Engineer: Which surface of the SUKH-4 immunity protein does this nanobody cover? Residues are numbered sequentially along each chain.

Target: MGFDGEVWRVGAGEDSVGEIVIDEADFPWLSGRFTTGPGFAAVQDLFARELALLDEESWDEWESAYDEIRRHVSLSSPDGPVSEFLLHIEGDRAWFRWSDEPFEED

Starting nanobody: EVQLVESGGGVVQPGRSLRLSCAASGFTLGPDIMHWVRQAPGKGLEWIGNIFLSTYVDYNPSLKSLVTISRDDSTNTLYLQMNSLRAEDTAIYYCARTDYRRITEYYWGKGTLVTVSS

Folding the sequences together gives this model.
Amino acid sequence: MGFDGEVWRVGAGEDSVGEIVIDEADFPWLSGRFTTGPGFAAVQDLFARELALLDEESWDEWESAYDEIRRHVSLSSPDGPVSEFLLHIEGDRAWFRWSDEPFEED
Amino acid sequence: EVQLVESGGGVVQPGRSLRLSCAASGFTLGPDIMHWVRQAPGKGLEWIGNIFLSTYVDYNPSLKSLVTISRDDSTNTLYLQMNSLRAEDTAIYYCARTDYRRITEYYWGKGTLVTVSS
Repeated sequence: MGFDGEVWRVGAGEDSVGEIVIDEADFPWLSGRFTTGPGFAAVQDLFARELALLDEESWDEWESAYDEIRRHVSLSSPDGPVSEFLLHIEGDRAWFRWSDEPFEED
Repeated sequence: EVQLVESGGGVVQPGRSLRLSCAASGFTLGPDIMHWVRQAPGKGLEWIGNIFLSTYVDYNPSLKSLVTISRDDSTNTLYLQMNSLRAEDTAIYYCARTDYRRITEYYWGKGTLVTVSS
């Protein structure tokens, strides 16, 4: 199943954060071109912060920062919202993985 | 110099369990995405799963009940636990690394052969 050209949507409540047009796939990871929506400014710093914490290898702080993203941000495939995801946005690119099952049961 | 060295392969009887290791050097596992992939004789590559940090693991659905991926940051080592091994699990097992910002650029290990045979 090819994902190339699919449009995935990033939301924050009722606001659109942006859209991702898929152009690279390596299951379960997808990546693509990110186009900002009106809701992006409100979450922009969250995505910049989580990547900076990964760069610093600050794992506990990263988990806390990423929990903030999980509380504010949703990801939807063309078939509807996904239940779990890890999403990164940097510049005009986004890349993510998703799951139909919750991450970590423990 | 980035290196990935798999170990723990060999000949094992059907029904047994086996743990493979992948020792990383030249980088820390860190936020990179680590993968296990295998190639049976005469077959293409089969993705087993990947791990991000210690807690975010994806598995090939057909293998999920048979394998566990984990990592140990103190030894910079990736693990693949395989249970209830069968003859069809005979393969060369590779670990691989992708940069967490460039998910399509792979760095491959040398592979370790697992032969499931009586």

Analyst: A patch of helices, strands and loops, where the target's hydrophobic Trp29, Leu54, Trp59, Trp62, Leu86 and Trp95 lie among charged residues. All structures and binding outcomes here are computed predictions, not measurements. Each candidate is built on and compared with the reference, the best design so far.

Engineer: Would dropping T28H/R101P mean missing a better binder?

Analyst: No, predicted binding falls sharply. In the reference, CDR1's Thr28 hydrogen-bonds to target Glu57, and CDR3's Arg101 forms salt bridges with target Asp55 and Glu90. The candidate has no reliable pose. Proline removes the charge and may distort the loop, but either mutation could be responsible.

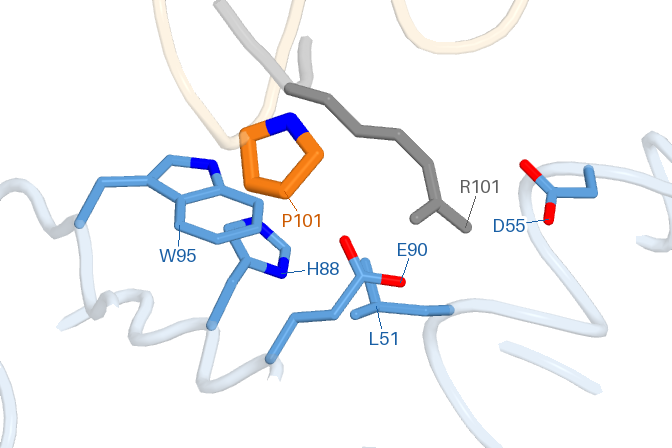
R101P overlaid on the earlier pose near target Asp55, Glu90 and Trp95, with the old side chain gray, the new orange and target residues blue. Here and below, any dashes link polar atoms that lie close in one sampled model; some don't hold up in repeat predictions, and the text doesn't count them.

Engineer: Will Y100W let the binder engage more strongly?

Analyst: Yes, it is predicted to, and it becomes the reference. This CDR3 position gives up a hydrogen bond to target Asp55, keeps its backbone bond to Trp95, and extends its packing from Leu54 to Leu51 and Trp95. The larger ring probably suits that hydrophobic patch.

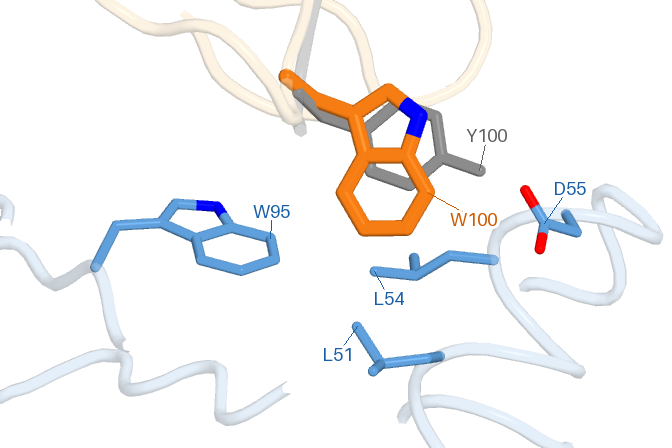
Y100W beside target Leu51, Leu54, Asp55 and Trp95.

Engineer: Is F52W/D58K likely to hurt the interaction?

Analyst: Yes, the predicted damage is severe, with no dependable pose. In the reference's CDR2, Phe52 rests against target Leu54, Trp62 and Leu86, while Asp58 pairs with target Arg97. Lysine may repel that arginine, though this candidate cannot separate the mutations.

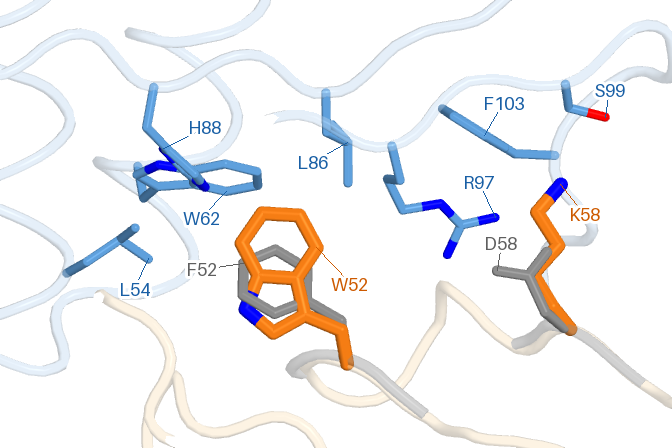
F52W/D58K overlaid on the earlier pose near target Leu54, Trp62, Leu86 and Arg97.

Engineer: Where does I33H land relative to the reference?

Analyst: Far below it in predicted binding. This CDR1 position still contacts target Trp29, but amid other rearrangements, binder Thr28 and Leu53 lose target Glu57 and Leu54, respectively. Polar histidine may be a poorer neighbor for the tryptophan ring than isoleucine.

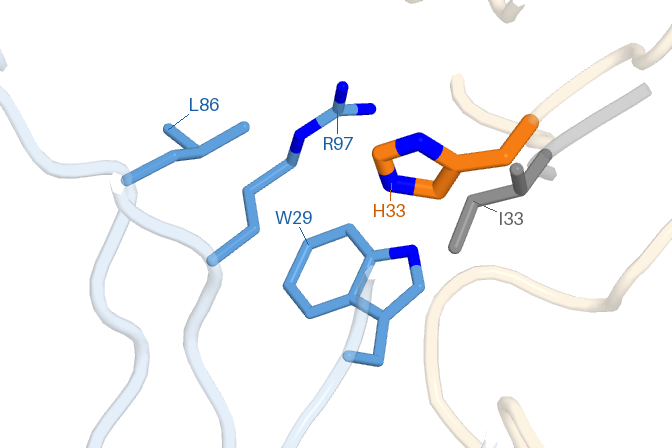
I33H beside target Trp29, Leu86 and Arg97.

Engineer: How would you describe the impact of I33H/Y106K?

Analyst: Negative, by the prediction. Binder His33 adds a hydrogen bond to target Arg97, and CDR3's Lys106 replaces tyrosine's packing and hydrogen bond to target Asp26 with a salt bridge. The decline is milder than with I33H alone, so lysine may partly compensate.

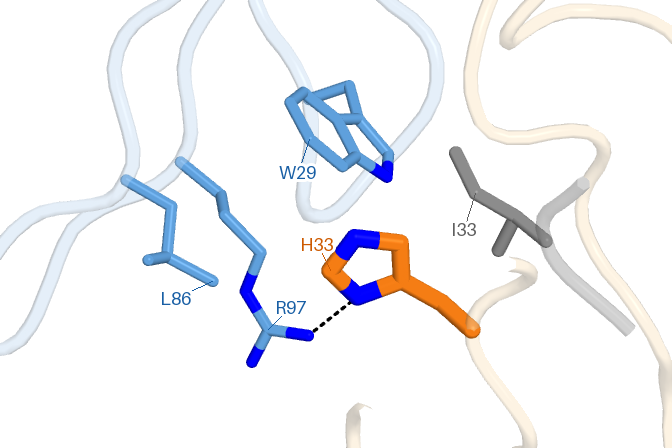
I33H near target Trp29, Leu86 and Arg97.

Engineer: I only have budget for improvements. Does D58K/I103F qualify?

Analyst: It doesn't; predicted binding plunges, and no pose is trustworthy. In the reference, CDR3's Ile103 lies against target Trp29, Leu30, Ser31 and Trp95. D58K again appears in a poor candidate, which casts suspicion on reversing the charge beside target Arg97.

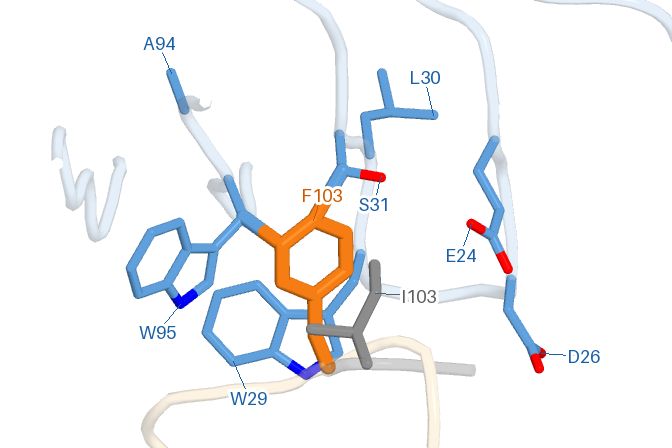
I103F with target Trp29, Leu30, Ser31 and Trp95.

Engineer: I'm tempted to drop P31A/L53Y. Would I miss a better binder?

Analyst: No, modelled binding declines steeply. CDR1's Ala31 keeps proline's contact with target Leu54 and adds Trp59. CDR2's Leu53 nestles among target Leu54, Trp59 and Trp62, whereas tyrosine keeps only Trp59 and hydrogen-bonds to Glu63 in place of binder Tyr56. That lost hydrophobic packing is a plausible cause.

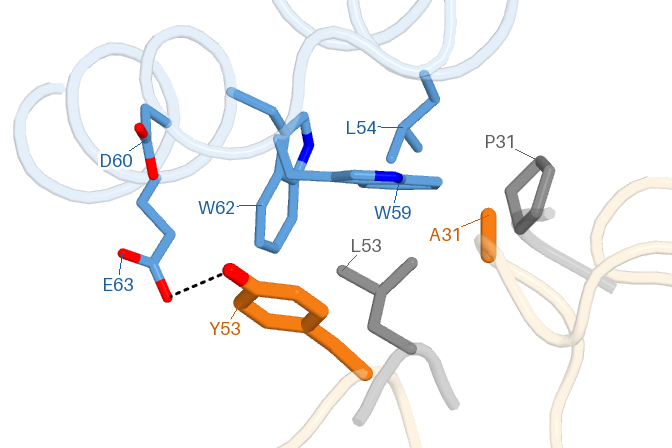
P31A/L53Y beside target Leu54, Trp59, Trp62 and Glu63.

Engineer: Will Y59W/R101K make the binder engage more strongly?

Analyst: No, it is predicted to bind about as strongly, so the reference stays. CDR2's Trp59 loses tyrosine's contact with target Glu104. Binder Lys101 keeps target Glu90 and Trp95 but gives up the salt bridge to Asp55, which suggests that bridge is dispensable.

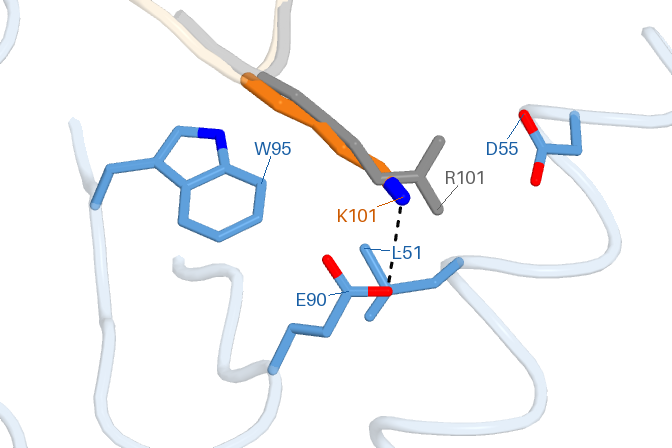
R101K near target Asp55, Glu90 and Trp95.

Engineer: Is I103F alone likely to hurt?

Analyst: Yes, computed binding weakens. Phenylalanine reaches target Glu24 and Asp26 but leaves Leu30 and Ser31, and binder Thr104 loses its contact with target Glu24. A branched aliphatic side chain seems to fit this strand better than a flat ring.

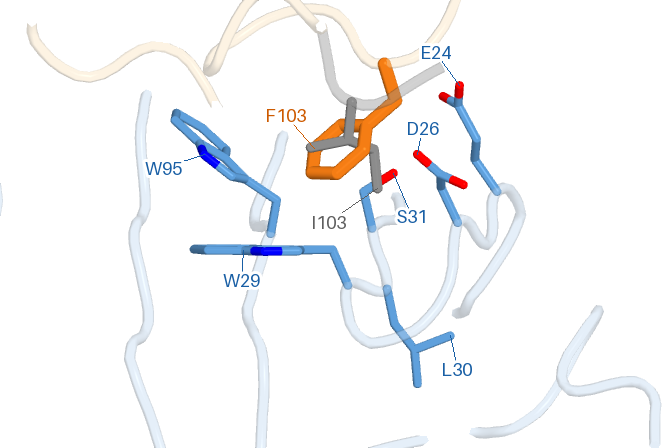
I103F beside target Glu24, Asp26, Trp29, Leu30 and Ser31.

Engineer: Where does F52W/T104G land?

Analyst: Far above the reference in predicted binding, and it takes over that role. Binder Trp52 retains target Leu54, Trp62 and Leu86 and adds Trp29 and His88, while binder Trp100 also gains that histidine. CDR3's Gly104 only grazes target Glu24, which threonine leans on. The larger ring may fill the site better, and glycine may let the loop settle, but neither mutation is isolated. This also points to D58K as the trouble in F52W/D58K.

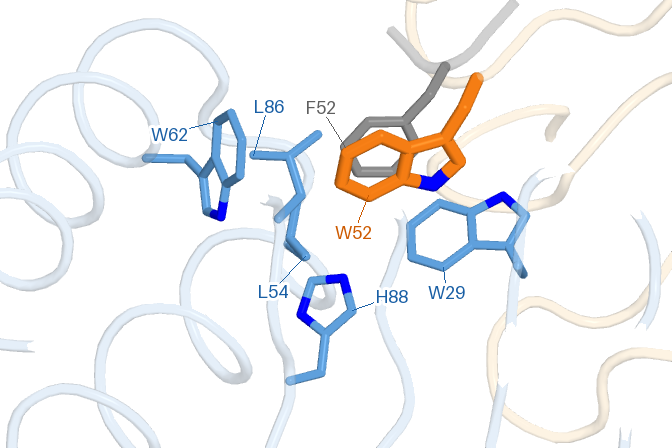
F52W among target Trp29, Leu54, Trp62, Leu86 and His88.

Engineer: What impact does I103N have?

Analyst: A strongly negative one, by the prediction, with no credible pose. Binder Ile103 now covers target Glu24, Trp29, Leu30 and Ser31. Asparagine is similar in size but polar, so this position probably needs hydrophobicity as well as shape.

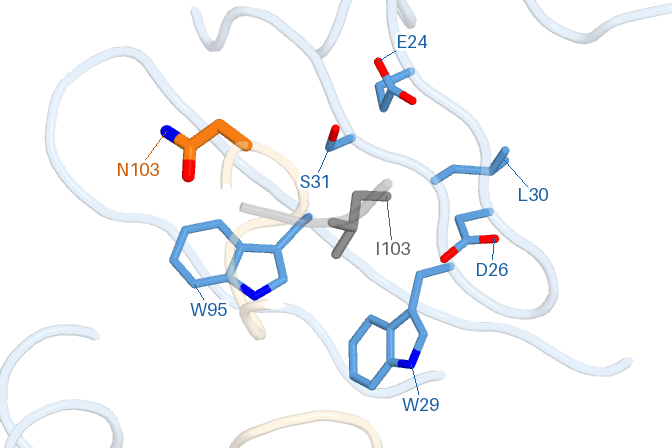
I103N overlaid on the earlier pose near target Glu24, Trp29, Leu30 and Ser31.

Engineer: Does T28E/G104Y qualify for my improvements budget?

Analyst: It doesn't; expected binding drops far. Binder Glu28 loses threonine's hydrogen bond to target Glu57 and brings a like charge near it. Binder Tyr104 contacts target Glu24 more fully than glycine, but binder Trp100 loses target His88. Repulsion, a crowded loop or both could explain it.

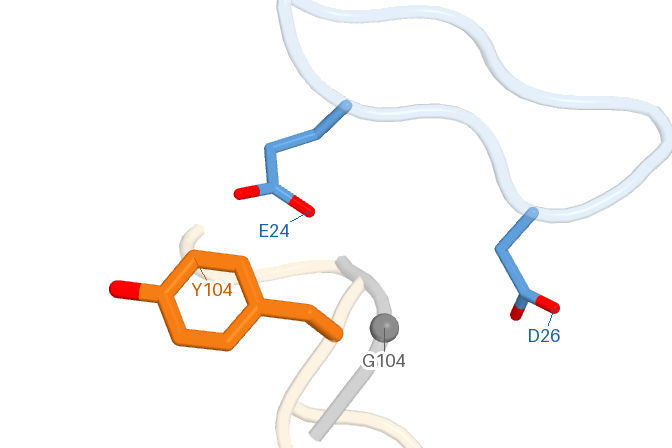
G104Y beside target Glu24 and Asp26.

Engineer: If I drop L53E/Y106R, do I lose a better binder?

Analyst: No, predicted binding is much weaker, and the pose changes. Binder Glu53 leaves leucine's hydrophobic site and hydrogen-bonds to target Ser99, near the like-charged Glu101. Binder Arg106 loses tyrosine's hold on target Asp26 and finds no stable partner. Burying a charge at position 53 is probably costly.

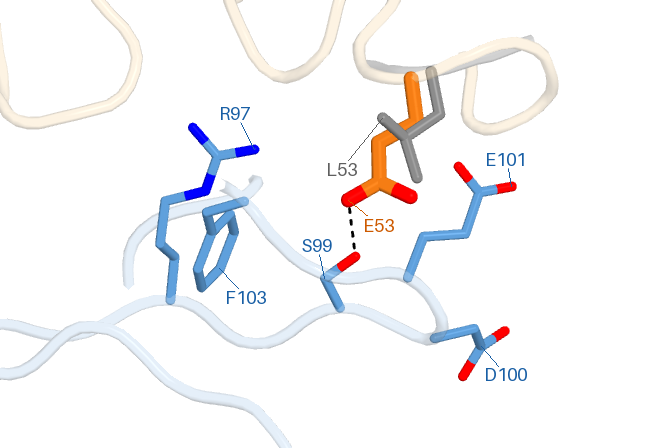
L53E near target Arg97, Ser99 and Glu101, with the old binder overlaid on the new pose.

Engineer: Will L53Y alone strengthen engagement?

Analyst: No, it is predicted to weaken it greatly. Tyrosine again trades target Leu54 and Trp62 for a hydrogen bond to Glu63, and binder Trp52 loses target His88. The new polar contact apparently cannot repay leucine's fit.

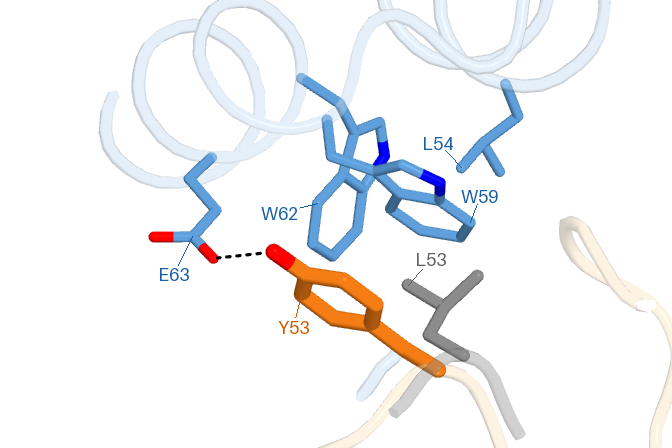
L53Y beside target Leu54, Trp59, Trp62 and Glu63.

Engineer: Is W100K likely to harm the interaction?

Analyst: Yes, badly, according to the prediction. Lysine keeps the backbone bond to target Trp95 and gains a salt bridge with Asp55, but forfeits packing against Leu51, Leu54, His88 and Trp95. Both tyrosine and lysine bond to that aspartate yet trail tryptophan, so broad nonpolar contact seems to matter more.

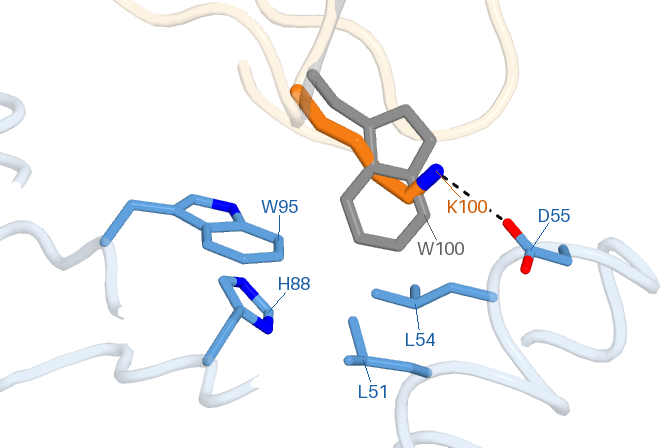
W100K among target Leu51, Leu54, Asp55, His88 and Trp95.

Engineer: Where does G30R/Y56W stand against the reference?

Analyst: Far below it in computed binding, without a convincing pose. In the reference, CDR1's Gly30 skims target Glu57 and Trp59, and CDR2's Tyr56 lies against target Trp62, Leu86 and Phe103. Either larger residue might crowd the interface, but the contacts don't settle the cause.

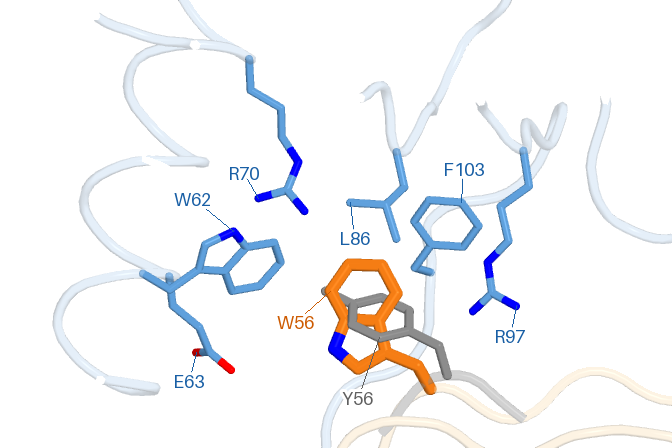
Y56W near target Trp62, Glu63, Leu86 and Phe103.

Engineer: How would you describe the effect of L53I/Y56E?

Analyst: Negative, as modelled. Binder Ile53 keeps target Trp59 but loses Leu54 and Trp62, and binder Glu56 keeps target Leu86 but loses Trp62 and Phe103. Both mutations thin the hydrophobic packing, so either may contribute.

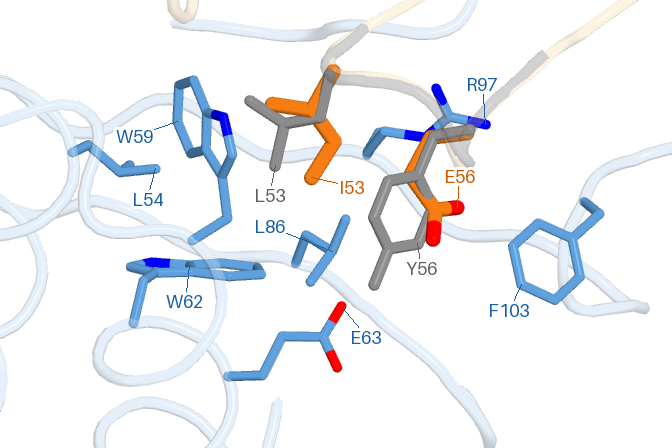
L53I/Y56E near target Leu54, Trp59, Trp62, Leu86 and Phe103.

Engineer: Which design comes out best overall?

Analyst: The one carrying F52W/Y100W/T104G. It is predicted to bind far better than the start, with a confidently modelled interface.

Final nanobody: EVQLVESGGGVVQPGRSLRLSCAASGFTLGPDIMHWVRQAPGKGLEWIGNIWLSTYVDYNPSLKSLVTISRDDSTNTLYLQMNSLRAEDTAIYYCARTDWRRIGEYYWGKGTLVTVSS

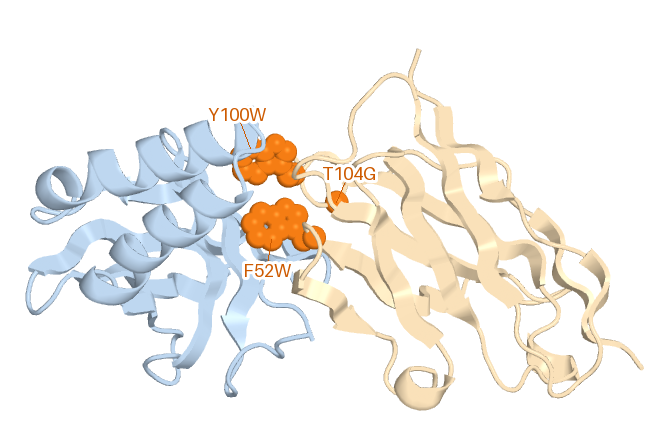
The final complex, with the target pale blue, the binder pale orange and the mutated positions of F52W/Y100W/T104G as orange spheres.

Engineer: So what does this target want from a binder?

Analyst: The predictions favor a closely fitted hydrophobic center. Binder Trp52 and Trp100 spread large rings around target Leu54 and His88, and binder Leu53 and Tyr56 meet target Trp62. Binder Ile33 and Ile103 supply aliphatic contact with target Trp29. Glycine is part of the best combination at binder position 104, though its own contribution is unresolved.

Around that center, they favor matched polar partners: binder Asp58 with target Arg97, a positive residue at binder 101 with target Glu90, and hydrogen bonds from binder Thr28 and Tyr106 to target Glu57 and Asp26. They argue against a positive charge at binder position 58, polar replacements at 33 or 103, tyrosine at 53, phenylalanine at 103, and giving up hydrophobic packing for a hydrogen bond or salt bridge.